The target was a FeoA-like domain-containing ferrous iron transport protein from an unclassified Helicobacter, possibly a single domain of it: MTLINAVHGKYYKIDKIDTKNQELINRFMSLGVYEGTVVTPAFETSLKQTYSVYIDGMQVALRRSEAKIIYIEEVVGEAVDNA

The starting binder was an antibody Fv, numbered sequentially along each chain: VH: EVKLEESGGGLVQPGRSMKLSCVASGFYFSDSQMNWVRQSPEKGLEWIAQILSKAFNYETYYSDSVKGRFTISRDDSKSSVYLQMKNLRSEDMGIYYCTWGNSAQKNWGQGTSVTVSS VL: DVVMTQTPLSLPVSLGDQASISCRSSQSDNPLYGYLTLHWYLQKPGQSPKLLIHRASNRASGVPDRFSGSGSGTDFTLKISRVEAEDLGVYFCSQNLPHSITFGGGTKLELK

Co-folded model of the target and the binder:
Amino acid sequence: MTLINAVHGKYYKIDKIDTKNQELINRFMSLGVYEGTVVTPAFETSLKQTYSVYIDGMQVALRRSEAKIIYIEEVVGEAVDNA
Amino acid sequence: EVKLEESGGGLVQPGRSMKLSCVASGFYFSDSQMNWVRQSPEKGLEWIAQILSKAFNYETYYSDSVKGRFTISRDDSKSSVYLQMKNLRSEDMGIYYCTWGNSAQKNWGQGTSVTVSS
Amino acid sequence: DVVMTQTPLSLPVSLGDQASISCRSSQSDNPLYGYLTLHWYLQKPGQSPKLLIHRASNRASGVPDRFSGSGSGTDFTLKISRVEAEDLGVYFCSQNLPHSITFGGGTKLELK
């Protein structure tokens, strides 16, 4: 599933980002959007062109086209990852 | 390399105003939220203010200790963030840092000293 | 408001000792939130704070593996397996919140 399918109140780990566009990858990394990052939706969203998420308490805005290429996996409990 | 450089501190009398500046480089400034944090011997590290990026209409947030007296602002064309401080009190004395980060990086400037004395 | 309680306030050591610093957050709503937003800094004399550990257990770039962070929920620990002279200074924990940041009171790591 991708970030556009994320449910408010849940936490997700970024599994991959499906692009070869280096400028977009660099911008994402500056925002903390990279593989292994845990994100949570800032608001309930559906049918919107802008997606807002929290990463480390920081609010990040993504276009729908950007959210569509960010693949995620739901995270539960304390076993978050190995960073 | 990320760099944050504060300026504008110094000596100020109680009740007066002062404006701090921070020039940033080495990251996507216009996409980033920015914070001011101060440090004093009595209170340690204390978050002061936050300004969001353009994508969030530059929304601002303040600690209760400064709300109504301090104003955070930014100029993306100059990669700069500001802190306008009005009606300064002795408890505002300290070293002021601008800060930036993401989930894996946290950067602080060198700080600018504010002394409130008559 | 979230309060970060850090202990001890002062930690005298000899070089080569193991050191342990505790940080407790009053925020308990979600165990993942604490773990994902808890950071440790070292401030050496005359310097600004420098990131040491991010997200409770992840060493920042260039930080030696003698530093380790652990914990979950509201209770977090920073350990130094063998203290070196360059490790002396003040350690702070912090927790990033939506639209604010809360810091611990600091722990001064100093020679006996």
């Amino acid at each position: 599933m991708t970030l556009i399918n994320a449910v408010h109140g849940k936490y997700y780990k970024i599994d991959k980002i499906d692009t070869k566009n280096q400028e977009l990858i660099n911008r994402f990394m500056s925002l903390g959007v990279y593989e292994g990052t845990v994100v949570t939706p800032a608001f309930e969203t559906s049918l919107k062109q802008t997606y807002s998420v929290y990463i480390d308490g920081m609010q990040v805005a993504l276009r729908r086209s950007e959210a569509k290429i960010i693949y995620i996996e739901e995270v539960v409990g304390e076993a978050v990852d190995n960073a | 390399e990320v760099k944050l450089e504060e300026s504008g501190g110094g000596l100020v009398q109680p009740g007066r105003s002062m404006k701090l500046s921070c020039v940033a480089s080495g990251f996507y400034f216009s996409d980033s939220q920015m914070n001011w944090v101060r440090q004093s011997p009595e209170k340690g590290l204390e978050w002061i203010a936050q300004i969001l990026s353009k994508a969030f209409n530059y929304e601002t947030y303040y600690s209760d200790s400064v709300k109504g007296r301090f104003t955070i602002s930014r100029d993306d064309s100059k990669s700069s963030v500001y802190l306008q401080m009005k009606n300064l009190r002795s408890e505002d004395m300290g070293i002021y840092y601008c800060t930036w980060g993401n989930s894996a990086q946290k950067n602080w400037g060198q700080g600018t000293s504010v002394t409130v004395s008559s | 408001d979230v309060v970060m309680t850090q202990t001890p306030l002062s930690l005298p050591v000899s070089l080569g000792d193991q050191a342990s610093i505790s940080c407790r957050s009053s925020q308990s709503d979600n165990p993942l939130y604490g773990y994902l937003t808890l950071h440790w800094y070292l401030q050496k004399p005359g310097q600004s704070p420098k990131l040491l550990i991010h997200r409770a257990s992840n060493r920042a770039s260039g930080v030696p593996d003698r530093f380790s962070g652990s914990g979950s929920g509201t209770d977090f620990t920073l350990k130094i397996s063998r203290v070196e002279a360059e490790d002396l200074g003040v350690y702070f924990c912090s927790q990033n919140l939506p639209h604010s940041i809360t810091f611990g009171g600091g722990t001064k790591l100093e020679l006996k």

The heavy chain met a target helix bearing Glu23, Arg27 and Ser30, along with target Tyr34 and the strand from Met58 to Ala61. The light chain covered target Tyr11, Tyr54 and Val80, and both chains reached target Asp56. All structures and outcomes were computed, and none was tested experimentally.

The first design examined heavy Asp31→Thr with light Leu97→Met. The aspartate had formed a salt bridge with target Arg27, while the leucine only grazed target Gly57. Predicted binding was greatly diminished, and the complex could not be placed reliably. Loss of the charge pair was a plausible cause, although neither edit was tested alone.

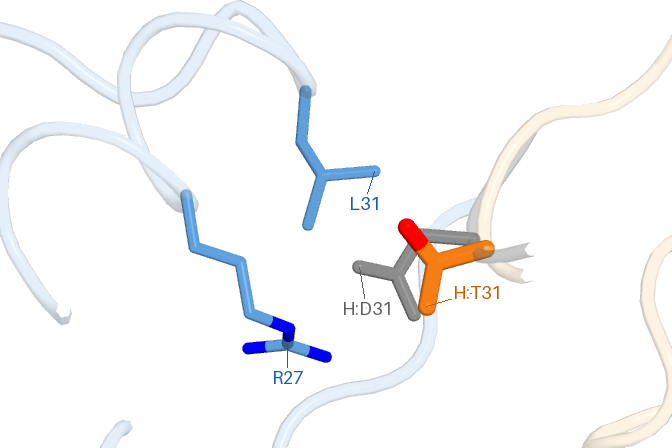
Heavy Asp31→Thr, overlaid on the earlier pose near target Arg27 and Leu31, with the old side chain gray, the new one orange and target residues blue. The close-ups each come from a single predicted structure, whose polar contacts are dashed; the discussion ignores those that don't recur across predictions.

Heavy Ser103→Gln replaced a CDR-H3 serine that hydrogen-bonded to target Tyr34. Relative to the starting design, it seemed to strongly disfavor formation of the modelled complex. No dependable pose emerged, so the contacts offered no explanation.

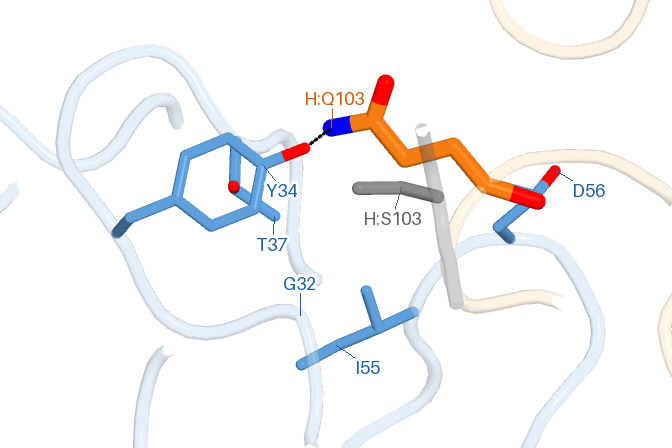
Heavy Ser103→Gln beside target Gly32, Tyr34, Thr37, Ile55 and Asp56.

Heavy Ser103→Asn was then combined with light Leu36→Ile and light Asn58→Tyr. Besides the serine's bond to target Tyr34, this involved a leucine packed against target Tyr11 and Val38 and an asparagine with no stable contact. The edits were expected to lower affinity sharply. The binding mode was again uncertain, and the loss could not be assigned to one edit.

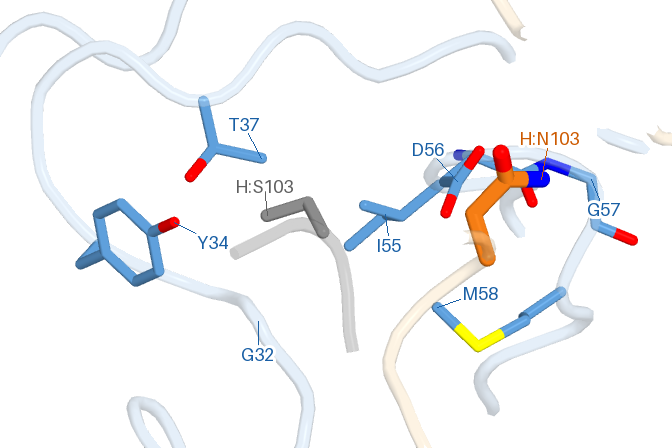
Heavy Ser103→Asn, overlaid on the earlier pose near target Tyr34, Thr37 and Asp56.

The next design paired heavy Phe56→Leu with heavy Gly101→Met. The phenylalanine had rested on target Gln59, Val60 and Ala61, and the glycine had lain at the edge of target Met58. The pair produced tighter predicted binding and became the working design.

The leucine kept the same partners, suggesting that this surface did not need an aromatic ring. The methionine packed against target Met58, as heavy Asn102 and light Asn96 now did. Heavy Asn102 also reached target Leu31 but lost its bond to the target Ser30 backbone. Better burial of Met58 may have helped, though the edits were not separated.

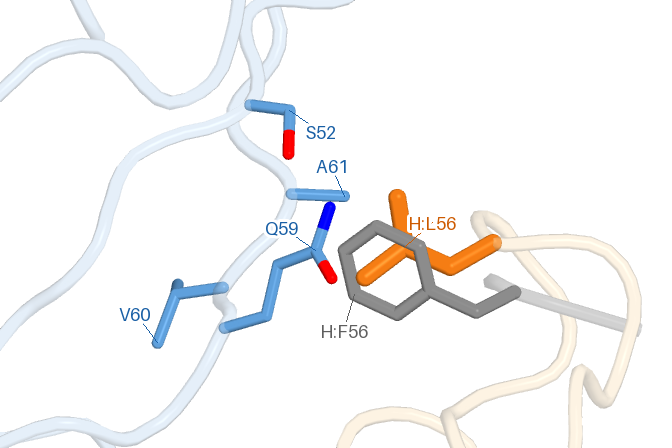
Heavy Phe56→Leu against target Gln59, Val60 and Ala61.

Light Leu97→Ser was examined next, at the CDR-L3 position that skimmed target Gly57. Predicted binding was essentially unaffected, and the edit was not kept. The serine was just as peripheral, which suggested that the leucine's hydrophobic bulk contributed little.

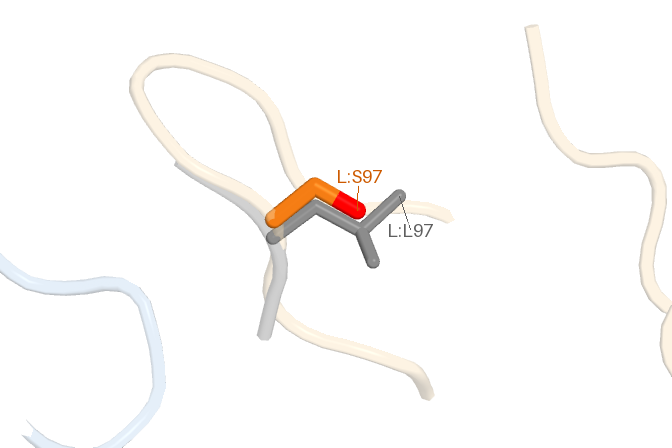
Light Leu97→Ser, with no target residue close enough to draw.

Heavy Asn102→Asp and light Arg55→Tyr altered an asparagine lying against target Leu31 and Met58 and an arginine that brushed target Tyr34 and Thr37. Relative to the working design, they seemed to disfavor the modelled complex. The aspartate retained only Leu31, the tyrosine packed on target Asp56, and light Asn30 lost contact with target Tyr11. Placing a carboxylate beside nonpolar residues may have been costly, as may removing a positive charge near Asp56.

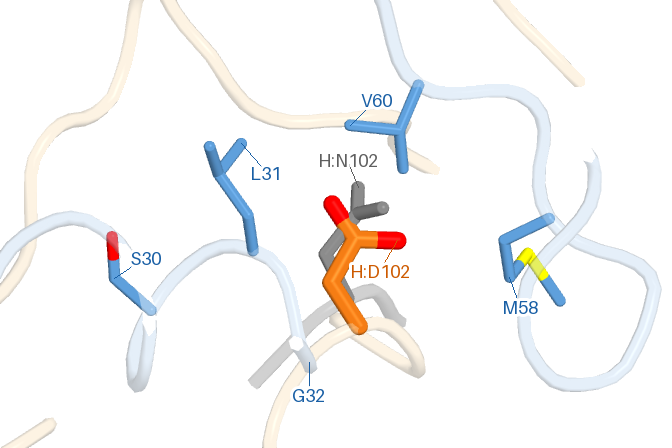
Heavy Asn102→Asp near target Ser30, Leu31, Gly32 and Met58.

Light Asn30→Pro and light Pro98→Ile changed residues that packed against target Tyr11 and Tyr54, respectively. They were expected to leave affinity about intact and were not adopted. Each new side chain kept its tyrosine partner. Light Tyr33 gained a hydrogen bond to the target Val75 backbone, while light His99 lost its bonds to target Tyr54 and Gln59, so gains and losses may have cancelled.

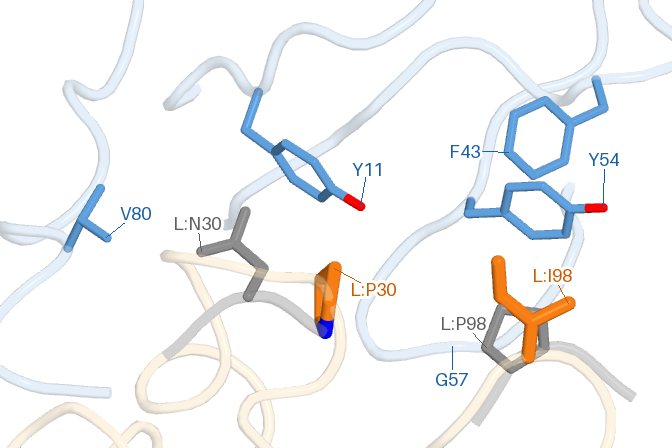
Light Pro98→Ile and light Asn30→Pro, with target Tyr54 and Tyr11.

Heavy Ser103→Gln was tried again, now on a working design in which the serine made only glancing contact with target Ser30. It produced tighter predicted binding and was carried forward.

The pose shifted, and the glutamine hydrogen-bonded to target Tyr34 and Thr37 while packing against Thr37 and Ile55. Heavy Asn102 regained its bond to the target Ser30 backbone, whereas heavy Met101 drew away from target Met58 and heavy Leu56 from target Val60. The long amide side chain probably reached polar groups that serine could not. Since the same edit had fared badly in the starting design, its benefit evidently depended on the surrounding sequence.

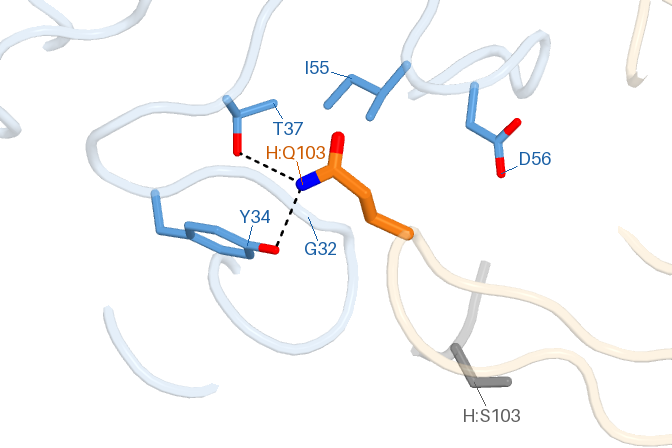
Heavy Ser103→Gln among target Tyr34, Thr37 and Ile55, with the old binder overlaid on the new pose.

A further design examined heavy Gln105→Lys, at a CDR-H3 position without lasting target contact. Predicted binding was about the same, and the working design stood. The lysine likewise found no partner, consistent with the neutral result.

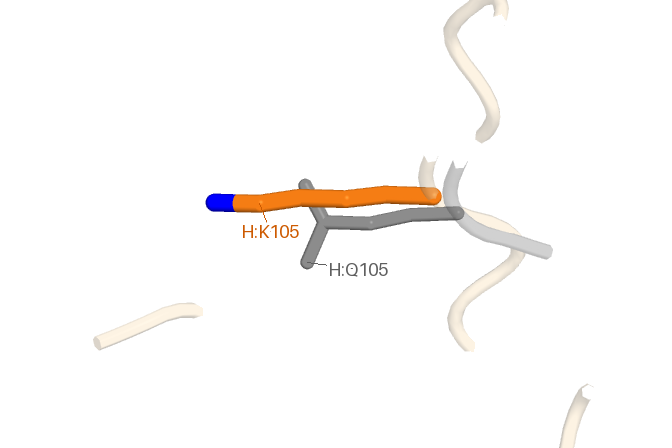
Heavy Gln105→Lys, with no target residue within drawing range.

Light Pro98→Ile was then made alone, replacing the proline that lay against target Tyr54. It seemed to leave modelled complex formation unaffected and was not retained. Isoleucine packed on the same ring, although light His99 again lost its hydrogen bond to that tyrosine. Either nonpolar side chain apparently sufficed.

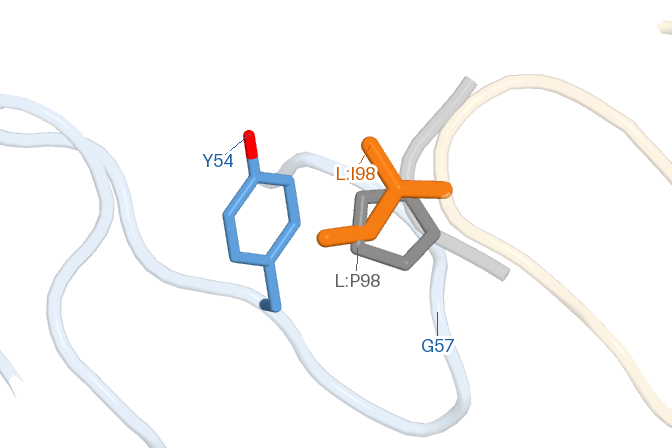
Light Pro98→Ile beside target Tyr54 and Gly57.

Heavy Met101→Gly, a reversion, was combined with heavy Gln105→Lys and light Leu97→Ser. The methionine by then only brushed target Met58, the glutamine had no steady partner, and the leucine grazed target Gly57. The combination was expected to raise affinity and became the working design.

None of the new residues gained a contact. Instead, heavy Asn102 and Gln103 closed onto target Gly32, with Gln103 hydrogen-bonding to its backbone. Glycine may have let CDR-H3 settle closer. The other two edits had been neutral singly, but the reversion was never isolated, so the credit belonged to the set.

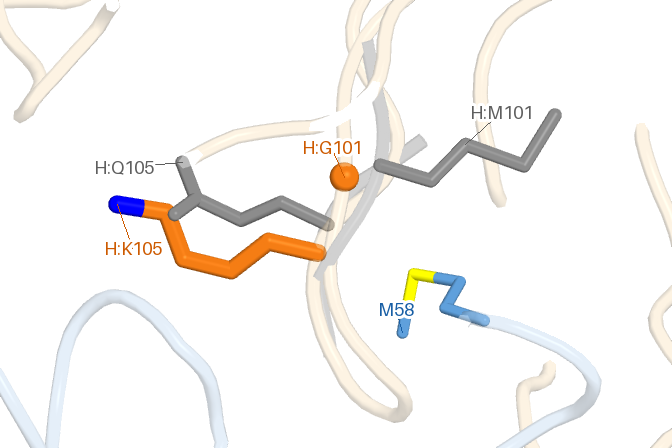
Heavy Met101→Gly and heavy Gln105→Lys, with target Met58.

Light Thr37→Asn, Arg55→His and Asn96→Thr came next. The threonine had packed on target Asp56, the asparagine had hydrogen-bonded to both its side chain and its backbone, and the arginine had no consistent contact. The edits produced much weaker predicted binding.

The histidine bonded to target Asp56, but the other two new residues touched only target Gly57. Heavy Tyr28 also lost its hold on target Glu23 and Asn26, and heavy Gln103 its bond to target Gly32. The new bond probably could not replace the original network around Asp56.

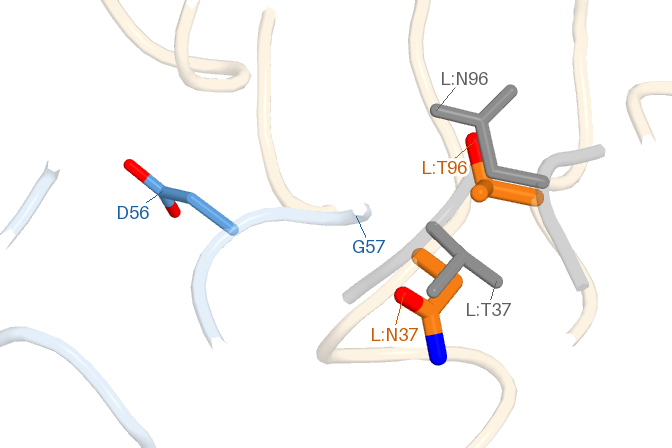
Light Asn96→Thr and light Thr37→Asn near target Asp56 and Gly57.

The following design examined heavy Trp100→Ser, heavy Asn102→Trp and light His39→Tyr. The tryptophan had grazed target Ser30, the asparagine had bonded to the Ser30 backbone and lain against target Gly32, and the histidine had bonded to and packed on target Asp56. Predicted binding was greatly diminished.

The pose moved, and the serine had no steady contact. The new tryptophan covered target Ser30, Gly32 and Tyr34 without the backbone bond, and heavy Gln103 was parted from Gly32. The tyrosine still bonded to Asp56, and light Arg55 gained a salt bridge to it. Crowding near Gly32 was one possible cause among these simultaneous changes.

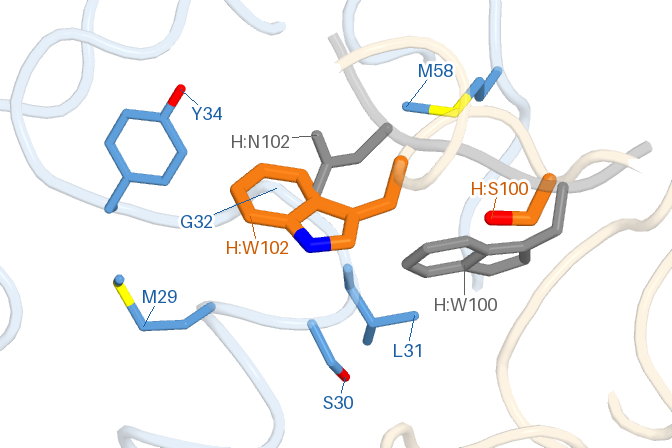
Heavy Asn102→Trp and heavy Trp100→Ser near target Ser30, Gly32 and Tyr34.

Light Asn96→Leu changed only the asparagine that bonded to the side chain and backbone of target Asp56. Relative to the working design, it seemed to strongly disfavor the modelled complex. Leucine, though similar in size, packed there without either bond, and light Asn30 and Tyr33 lost interactions with target Tyr11 and Val75. The amide was probably needed to satisfy the polar groups of Asp56, in keeping with the earlier design containing threonine here.

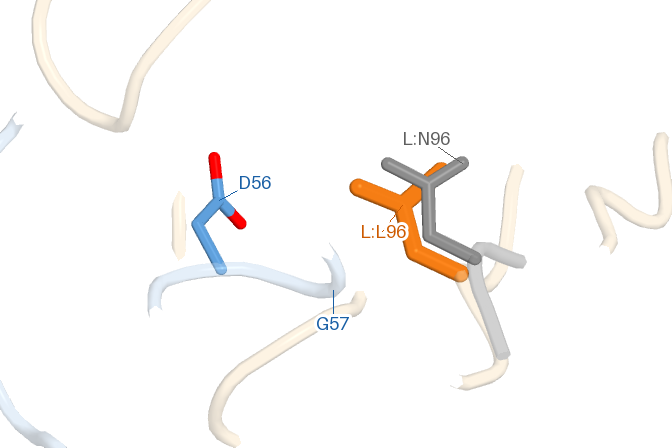
Light Asn96→Leu against target Asp56 and Gly57.

Light Thr37→Asp replaced the threonine packed against target Asp56. It was expected to lower affinity sharply. The aspartate barely reached target Asp56 and Gly57, the pose shifted, and heavy Gln103 lost target Gly32, although light Leu32 and Tyr33 formed backbone bonds to target Tyr11. Repulsion between carboxylates was a likely factor. Neutral asparagine had also failed to pack here, so the threonine's shape may have mattered too.

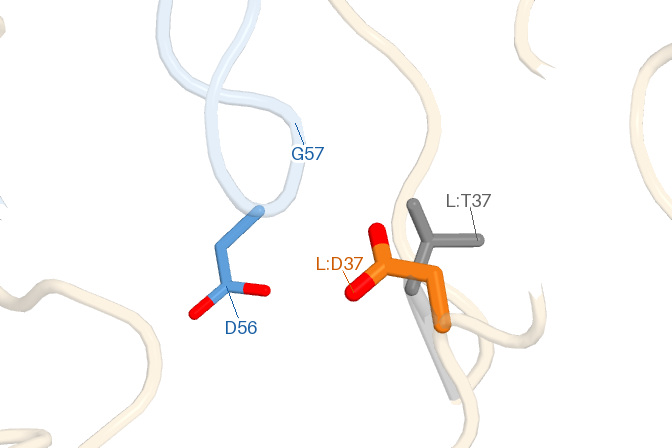
Light Thr37→Asp near target Asp56 and Gly57.

Heavy Phe27→Tyr and heavy Ala55→Ser each added a hydroxyl. The phenylalanine had skimmed target Ser30, and the alanine had lightly touched target Leu47, Thr50 and Ala61. The pair produced weaker predicted binding. The tyrosine made no stable contact and the serine only grazed Ala61, but such small changes did not clearly explain the decline.

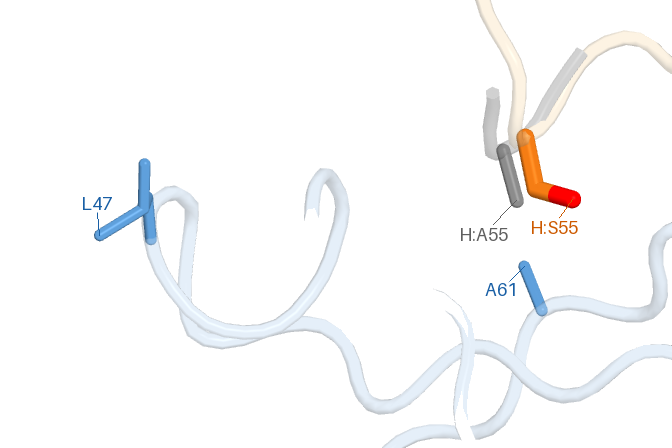
Heavy Ala55→Ser near target Leu47 and Ala61.

The best design overall carried heavy Phe56→Leu, Ser103→Gln and Gln105→Lys with light Leu97→Ser, while heavy position 101 had returned to glycine. Its interface was modelled confidently, and its predicted binding was far better than at the start: VH: EVKLEESGGGLVQPGRSMKLSCVASGFYFSDSQMNWVRQSPEKGLEWIAQILSKALNYETYYSDSVKGRFTISRDDSKSSVYLQMKNLRSEDMGIYYCTWGNQAKKNWGQGTSVTVSS VL: DVVMTQTPLSLPVSLGDQASISCRSSQSDNPLYGYLTLHWYLQKPGQSPKLLIHRASNRASGVPDRFSGSGSGTDFTLKISRVEAEDLGVYFCSQNSPHSITFGGGTKLELK

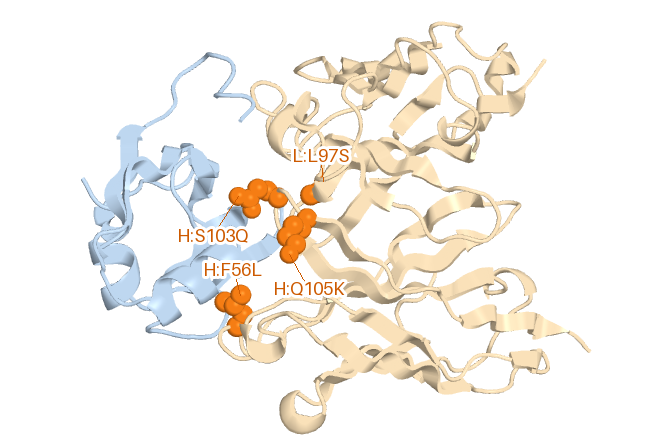
The final complex, with the target pale blue, the binder pale orange and side chains that differ from the start as orange spheres.

The predictions favored a binder that surrounded target Asp56 with hydrogen-bond donors and positive charge: light Asn96, light His39 and heavy Lys106, with light Thr37 packed alongside. Around target Ser30, Gly32, Tyr34 and Thr37, they favored neutral amides at heavy 102 and 103, the glutamine only in a suitable background. The best design also kept heavy Asp31 paired with target Arg27, heavy Tyr28 along the helix, and light-chain tyrosines and leucine over target Tyr11, Val38, Val75 and Val80. A nonpolar side chain served at heavy 56, against target Gln59 and Ala61, and at light 98, against target Tyr54, while light 97 and heavy 105 tolerated the serine and lysine.

The predictions most clearly disfavored a nonpolar replacement for light Asn96 and an acid at light 37. Less certainly, because other edits accompanied them, they argued against removing the charge at heavy 31 or placing an acid or a bulky ring at heavy 102.